Scientist: How does a small helical binder grip a surface where a little exposed hydrocarbon sits among many carboxylates? That is the problem at this site on a metal-binding protein from Gammaproteobacteria.

The target is: MESVHGHNVLNLVKEQESALTRDALLVAISEQFGDTARYHTCSARDLTAEELIDQFVEKGKLVEAEGSIQYKGCNCHCH

The starting minibinder is: SMNKADKQMIKIIRILIRIIIRYLETGKPYGGMSKKKLITIGSRIAKDAAKKAKSKELKKLVKLLKKLLLKLKKQN

The two are predicted to dock like this:
Amino acid sequence: MESVHGHNVLNLVKEQESALTRDALLVAISEQFGDTARYHTCSARDLTAEELIDQFVEKGKLVEAEGSIQYKGCNCHCH
Amino acid sequence: SMNKADKQMIKIIRILIRIIIRYLETGKPYGGMSKKKLITIGSRIAKDAAKKAKSKELKKLVKLLKKLLLKLKKQN
């Protein structure tokens, strides 16, 4: 299976009715994209789901607070 | 009727139960999750859900998840 672009994971987070913990999000990602998926962004490739989440939190696209992950998004132009 | 948080957690726990059952049946990691990682993630999810569960269905699923996690810990 080809690499999954990270915006697909951002959309998954955005679609959640309630914020998920990191663990719950990892379970949801595995279900939607499969057990062998690798991820990429504009600036990084060959990422695991956990590494992808870490980069999105670092870049401010996701906010991890009080054990939950929320979609922050951006008005950015990366896609 | 169930609240939104319980419905969402039920969805996640059903996925996790399916993953654990497949591991117990095949001995193969699922989704790149090692046995150790599956136990760690699963135990944290079960603990959080047990604290927050309001519906009877979610409480039943949490009990099943905990039972399967114990079984997974004892396998090899």
């Amino acid at each position: 299976m080809e690499s999954v672009h990270g915006h697909n994971v951002l959309n998954l987070v955005k679609e959640q009715e309630s914020a998920l913990t990191r663990d719950a999000l990892l379970v949801a990602i595995s279900e939607q994209f499969g057990d062998t998926a690798r991820y990429h962004t504009c600036s990084a490739r060959d990422l695991t789901a956990e590494e992808l989440i870490d980069q999105f939190v670092e870049k401010g696209k996701l906010v991890e607070a009080e054990g939950s992950i929320q979609y922050k998004g951006c008005n950015c132009h990366c896609h | 009727s169930m609240n939104k948080a319980d419905k969402q957690m039920i969805k996640i726990i059903r996925i996790l139960i399916r993953i654990i059952i497949r591991y117990l049946e095949t001995g193969k990691p699922y989704g790149g999750m090692s046995k150790k990682k599956l136990i760690t993630i699963g135990s944290r999810i079960a603990k959080d859900a047990a604290k927050k569960a309001k519906s009877k269905e979610l409480k039943k699923l949490v009990k099943l998840l905990k039972k399967l996690l114990l079984k997974l810990k004892k396998q090899n």

Colleague: Every structure here is a computational estimate, as is every gain, loss or lack of change in binding. The target offers a nonpolar patch of Leu20, Ala24 and Val27, with the acids Glu17, Asp23, Glu31, Asp35 and Glu50 around it. The binder approaches with two helices and the loop between them. Ile12, Ile15 and Leu16 of its first helix cover Val27, while its Arg18, Lys37 and Arg44 pair with Glu31, Glu50 and Asp23, respectively.

Scientist: Taking that design as the baseline, what do Gln8Asn and Gly31Lys do to the binder?

Colleague: The candidate is predicted to bind worse. In the baseline, Gln8 on the first helix hydrogen-bonds to the target's Gln16 and Ser18 backbone, and Gly31 in the loop only grazes the target. The new complex is too uncertain to show which substitution costs binding.

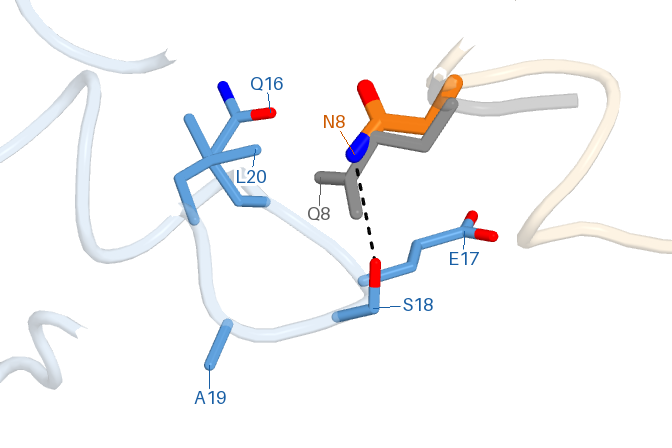
Gln8Asn near the target's Gln16, Ser18 and Leu20, with the old side chain gray, the new one orange and target residues blue. Only one of the repeated predictions is pictured each time, with dashes for its possible hydrogen bonds; only those that persist from model to model count as bonds in the text.

Scientist: And Gly31Lys with Ile41Leu?

Colleague: Computed binding goes up sharply, making this the baseline. The binder's Lys31 forms a salt bridge with the target's Glu31, hydrogen-bonds to that residue's backbone, and makes a backbone-to-backbone bond with Asp35. On the second helix, Leu41 keeps isoleucine's contact with Asp23 and also reaches Val27. Meanwhile, the binder's Lys37 trades Glu50 for Asp35, and its Gln8 lets go of the Ser18 backbone. Better charge pairing and fuller nonpolar coverage may both contribute.

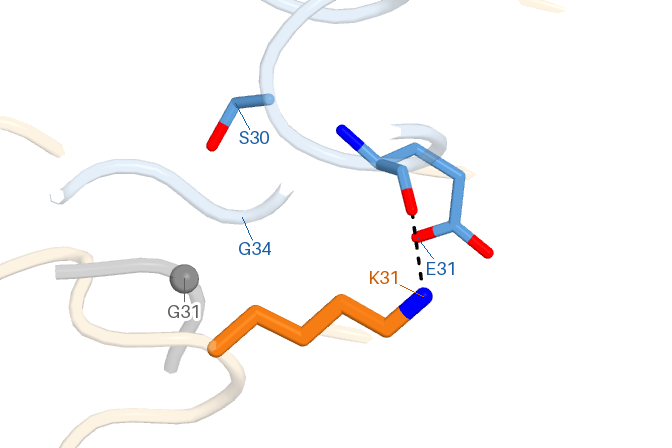
Gly31Lys beside the target's Ser30, Glu31 and Gly34, with the old binder laid onto the new pose.

Scientist: What about Met33Leu and Lys52Glu?

Colleague: That pair is computed to be highly unfavorable, and no reliable pose emerges. The loop's Met33 rests against the target's Asp35, while Lys52 on the second helix only brushes Thr21. Branched leucine might fit less easily than flexible methionine, or glutamate might be repelled by this acidic target.

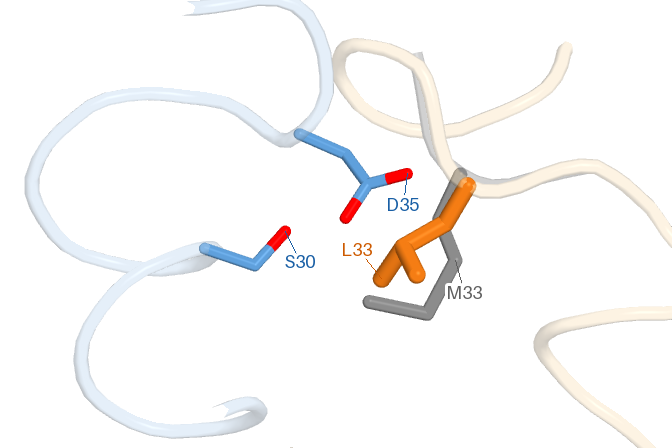
Met33Leu near the target's Ser30 and Asp35, with the variant laid onto the earlier pose.

Scientist: How do Lys4Ala and Tyr30Lys fare?

Colleague: They underperform badly in silico, leaving the binder's placement unresolved. Lys4 on the first helix lies at the fringe of the target's Glu17 and Ser18, and the loop's Tyr30 scarcely meets Glu31. Such faint contacts don't explain the loss.

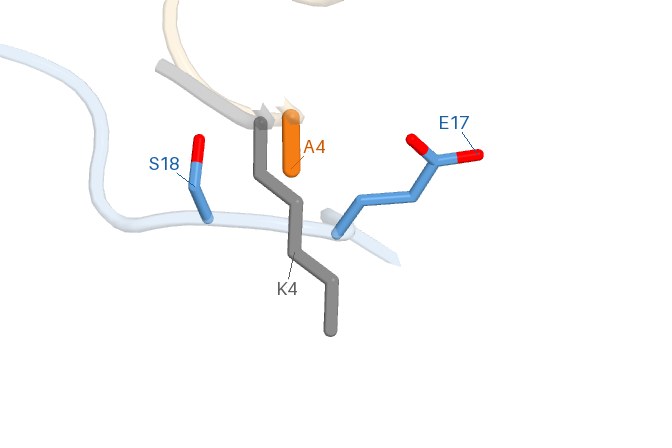
Lys4Ala beside the target's Glu17 and Ser18.

Scientist: Suppose Tyr30Leu comes with Lys37Leu.

Colleague: The predicted effect is strongly negative, with no dependable pose. Lys37 on the second helix forms a salt bridge with the target's Asp35, which leucine cannot do. That is a plausible cost, but the binder also gives up Tyr30, so the cause stays open.

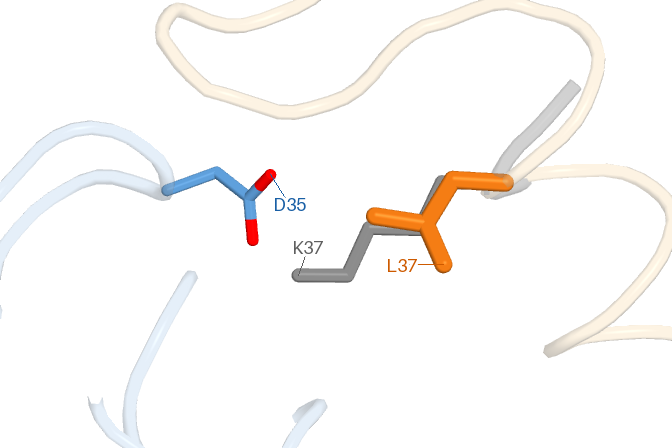
Lys37Leu near the target's Asp35, with the variant laid onto the earlier pose.

Scientist: What does Gln8Asn do alone?

Colleague: Computed binding goes down. Gln8 hydrogen-bonds to the target's Gln16 and lies against it and Leu20. Asparagine, one methylene shorter, keeps Leu20 but bonds to Ser18 instead, suggesting that the reach to Gln16 matters. This candidate also differs from the first only by Leu41, and has a credible pose where that one had none, which hints that the leucine helps seat the binder.

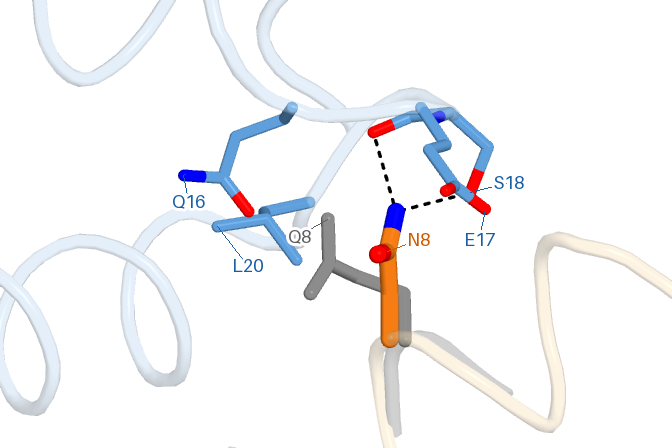
Gln8Asn among the target's Gln16, Glu17, Ser18 and Leu20.

Scientist: And Arg44His?

Colleague: It is predicted to bind much worse. Arg44 extends from the second helix to lie along the target's Asp23 and form a salt bridge. Histidine is shorter and mostly uncharged at neutral pH, so it probably cannot sustain that pairing, although its pose is too doubtful to inspect.

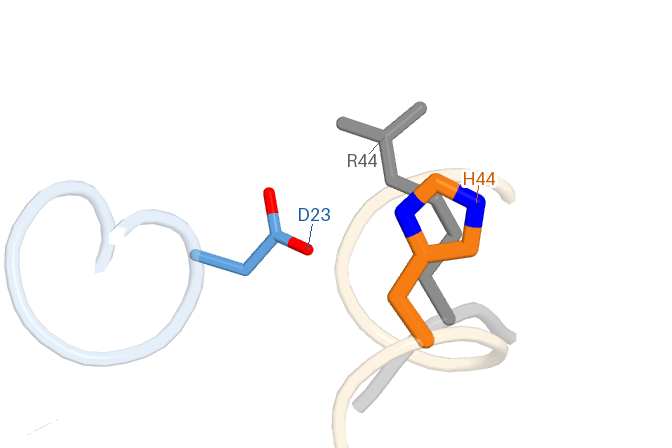
Arg44His beside the target's Asp23.

Scientist: What happens with Gln8Lys and Lys31Arg?

Colleague: Computed binding drops steeply, and the model finds no convincing arrangement. The substitutions put at risk both Gln8's hydrogen bond to the target's Gln16 and Lys31's fit against Glu31 and Asp35. Either could be responsible, but extra positive charge is evidently no guarantee on an acidic surface.

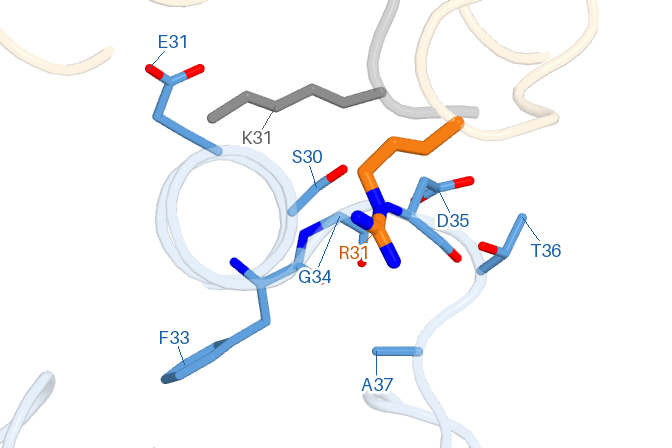
Lys31Arg near the target's Glu31, Gly34 and Asp35, with the variant laid onto the earlier pose.

Scientist: How about Ile12Ala?

Colleague: It is computed to be very unfavorable. Ile12 spans the target's Leu20, Ala24 and Val27. A lone methyl group would leave much of that patch uncovered, which probably explains why no well-defined complex emerges.

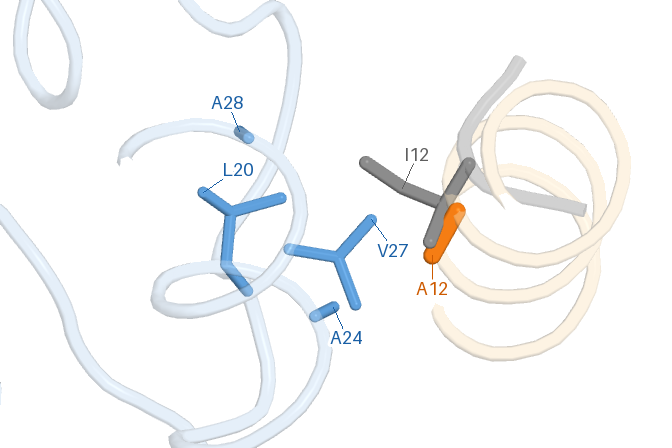
Ile12Ala facing the target's Leu20, Ala24, Val27 and Ala28.

Scientist: And Lys37Arg?

Colleague: This candidate outperforms the baseline in silico and replaces it. Lysine pairs with the target's Asp35, whereas arginine pairs with both Asp35 and Glu50. Its longer reach and broad guanidinium group seem suited to bridging two carboxylates.

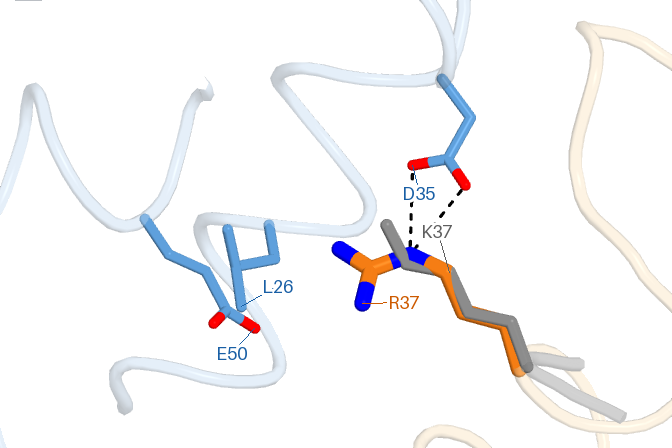
Lys37Arg with the target's Leu26, Asp35 and Glu50.

Scientist: What follows from Arg18Tyr together with Arg37Lys?

Colleague: Computed binding is about unchanged, so the baseline keeps both arginines. Tyr18 gives up the salt bridge to the target's Glu31 without finding a steady partner, and Lys37 holds Asp35 but loses Glu50. The contacts don't explain why these losses are tolerated, so neither bridge should be considered essential.

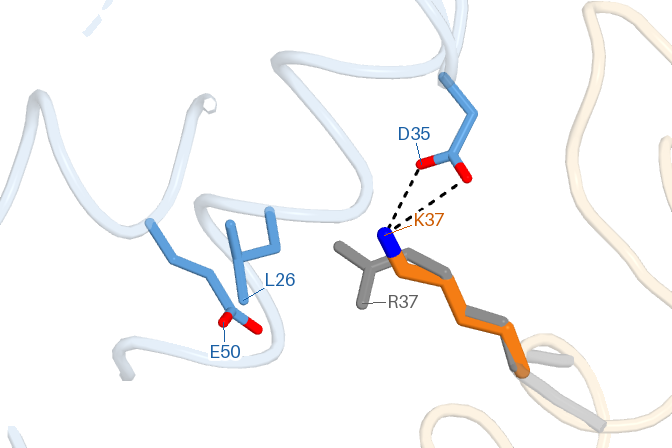
Arg37Lys with the target's Leu26, Asp35 and Glu50.

Scientist: What about Ile12Met with Gly32Arg?

Colleague: The predicted effect is large and negative, and the pose is uncertain. Methionine is nonpolar but may not reproduce isoleucine's branched fit on the target's Leu20, Ala24 and Val27. The binder's Gly32 lies just off Asp35 and Thr36, where arginine might crowd the interface or restrict the loop. The two effects cannot be separated.

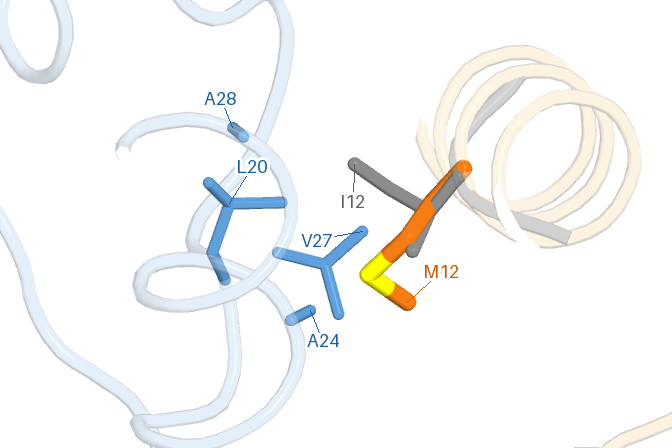
Ile12Met near the target's Leu20, Ala24 and Val27, with the variant laid onto the earlier pose.

Scientist: And Thr40Ile with Ile45Val?

Colleague: This one is predicted to bind better and becomes the baseline. Both sit on the second helix. Position 40 has no lasting target contact before or after, and Val45 touches Asp23 as isoleucine did. The binder's Leu41, however, gains contact with the target's Leu26, so the pair may let the helix settle more snugly.

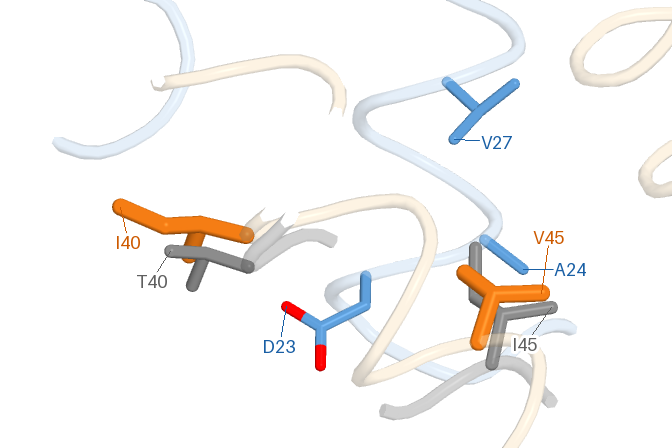
Ile45Val and Thr40Ile, shown with the target's Asp23, Ala24 and Val27.

Scientist: How do Tyr30Glu and Met33Gln compare?

Colleague: They underperform by a wide margin in silico. The binder's Gln33 keeps methionine's contact with Asp35 and adds hydrogen bonds to the target's Ser30. But its Glu30 finds no steady partner, and its Gln8 packs less against Gln16. New hydrogen bonds may not repay the cost of shedding water, and glutamate may be unwelcome near the target's Glu31. Every candidate replacing Tyr30 suffers, though each carries a second substitution.

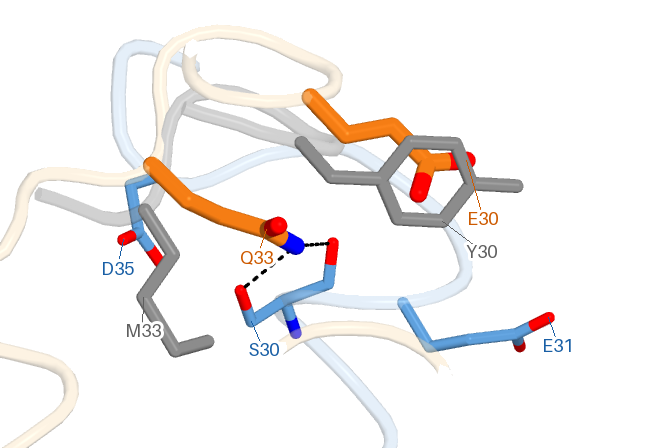
Met33Gln and Tyr30Glu near the target's Ser30, Glu31 and Asp35.

Scientist: What do Lys7Arg and Ile19Asn bring?

Colleague: They are computed to be favorable, and both join the baseline. On the first helix, Lys7 has no steady partner, whereas Arg7 forms a salt bridge with the target's Glu17. Position 19 only skims Glu31 with either side chain. The new bridge is the visible explanation, though asparagine may contribute.

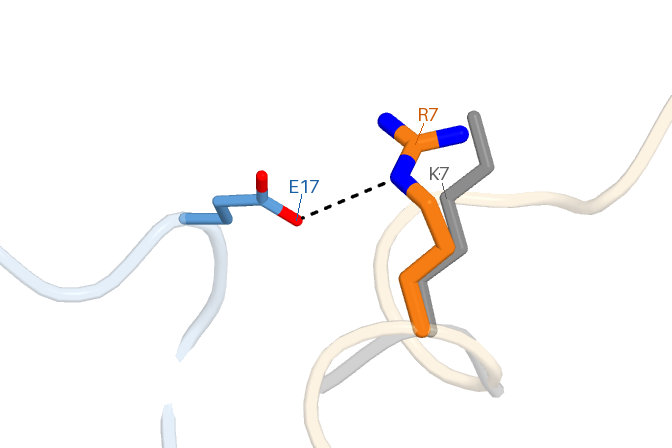
Lys7Arg beside the target's Glu17.

Scientist: And Lys31Ile with Val45Tyr?

Colleague: Computed binding goes down markedly, with no trustworthy pose. Isoleucine removes the binder's long, charged side chain from beside the target's Glu31, while tyrosine puts a large ring where compact valine meets Asp23. Either could upset the fit.

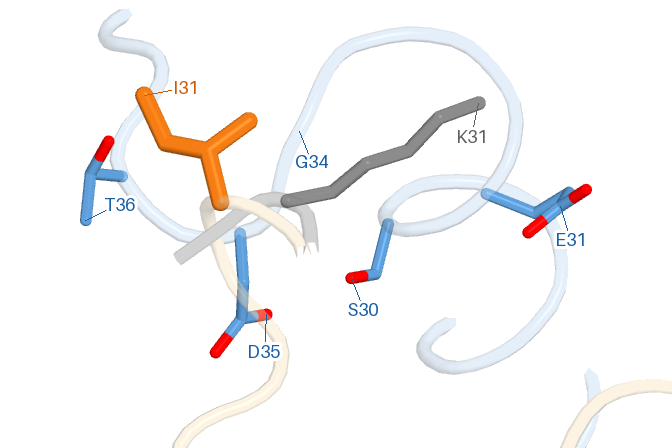
Lys31Ile near the target's Ser30, Glu31 and Asp35, with the variant laid onto the earlier pose.

Scientist: Which design comes out best overall?

Colleague: The one carrying Lys7Arg, Ile19Asn, Gly31Lys, Lys37Arg, Thr40Ile, Ile41Leu and Ile45Val. It is predicted to bind far better than the start, with a confidently modelled interface.

Its sequence is: SMNKADRQMIKIIRILIRNIIRYLETGKPYKGMSKKRLIILGSRVAKDAAKKAKSKELKKLVKLLKKLLLKLKKQN

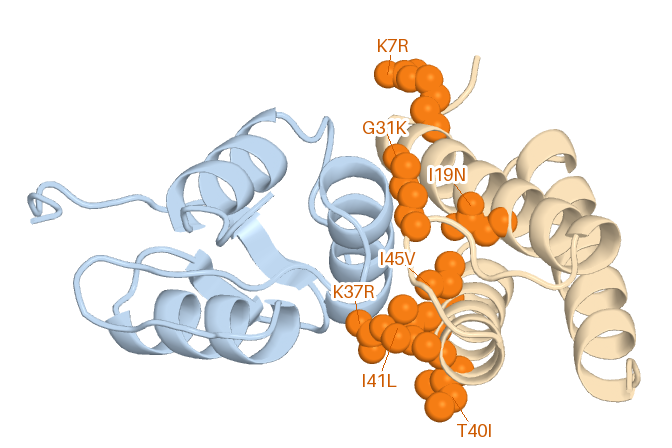
The final complex, with the target pale blue, the binder pale orange and side chains that differ from the start as orange spheres.

Scientist: So what does this target want from a binder?

Colleague: The predictions favor an aliphatic center bordered by well-placed positive charges. The binder's Ile12, Ile15, Leu16 and Leu41 converge on the target's Val27, with Ile12 also covering Leu20 and Ala24, and Leu41 reaching Leu26. Around them, Arg44 pairs with Asp23, Arg7 and Lys11 with Glu17, and, apparently less critically, Arg18 with Glu31 and Arg37 with Asp35 and Glu50. Position 8 suits an amide long enough to reach Gln16, position 31 a lysine lying against Glu31, and position 45 a compact nonpolar side chain.

The predictions argue against shrinking Ile12, shortening Gln8 or replacing Arg44 with histidine. On the weaker evidence of paired substitutions, they also favor keeping the loop's Tyr30, Lys31, Gly32 and Met33, and avoiding new acids or a bulky ring at position 45.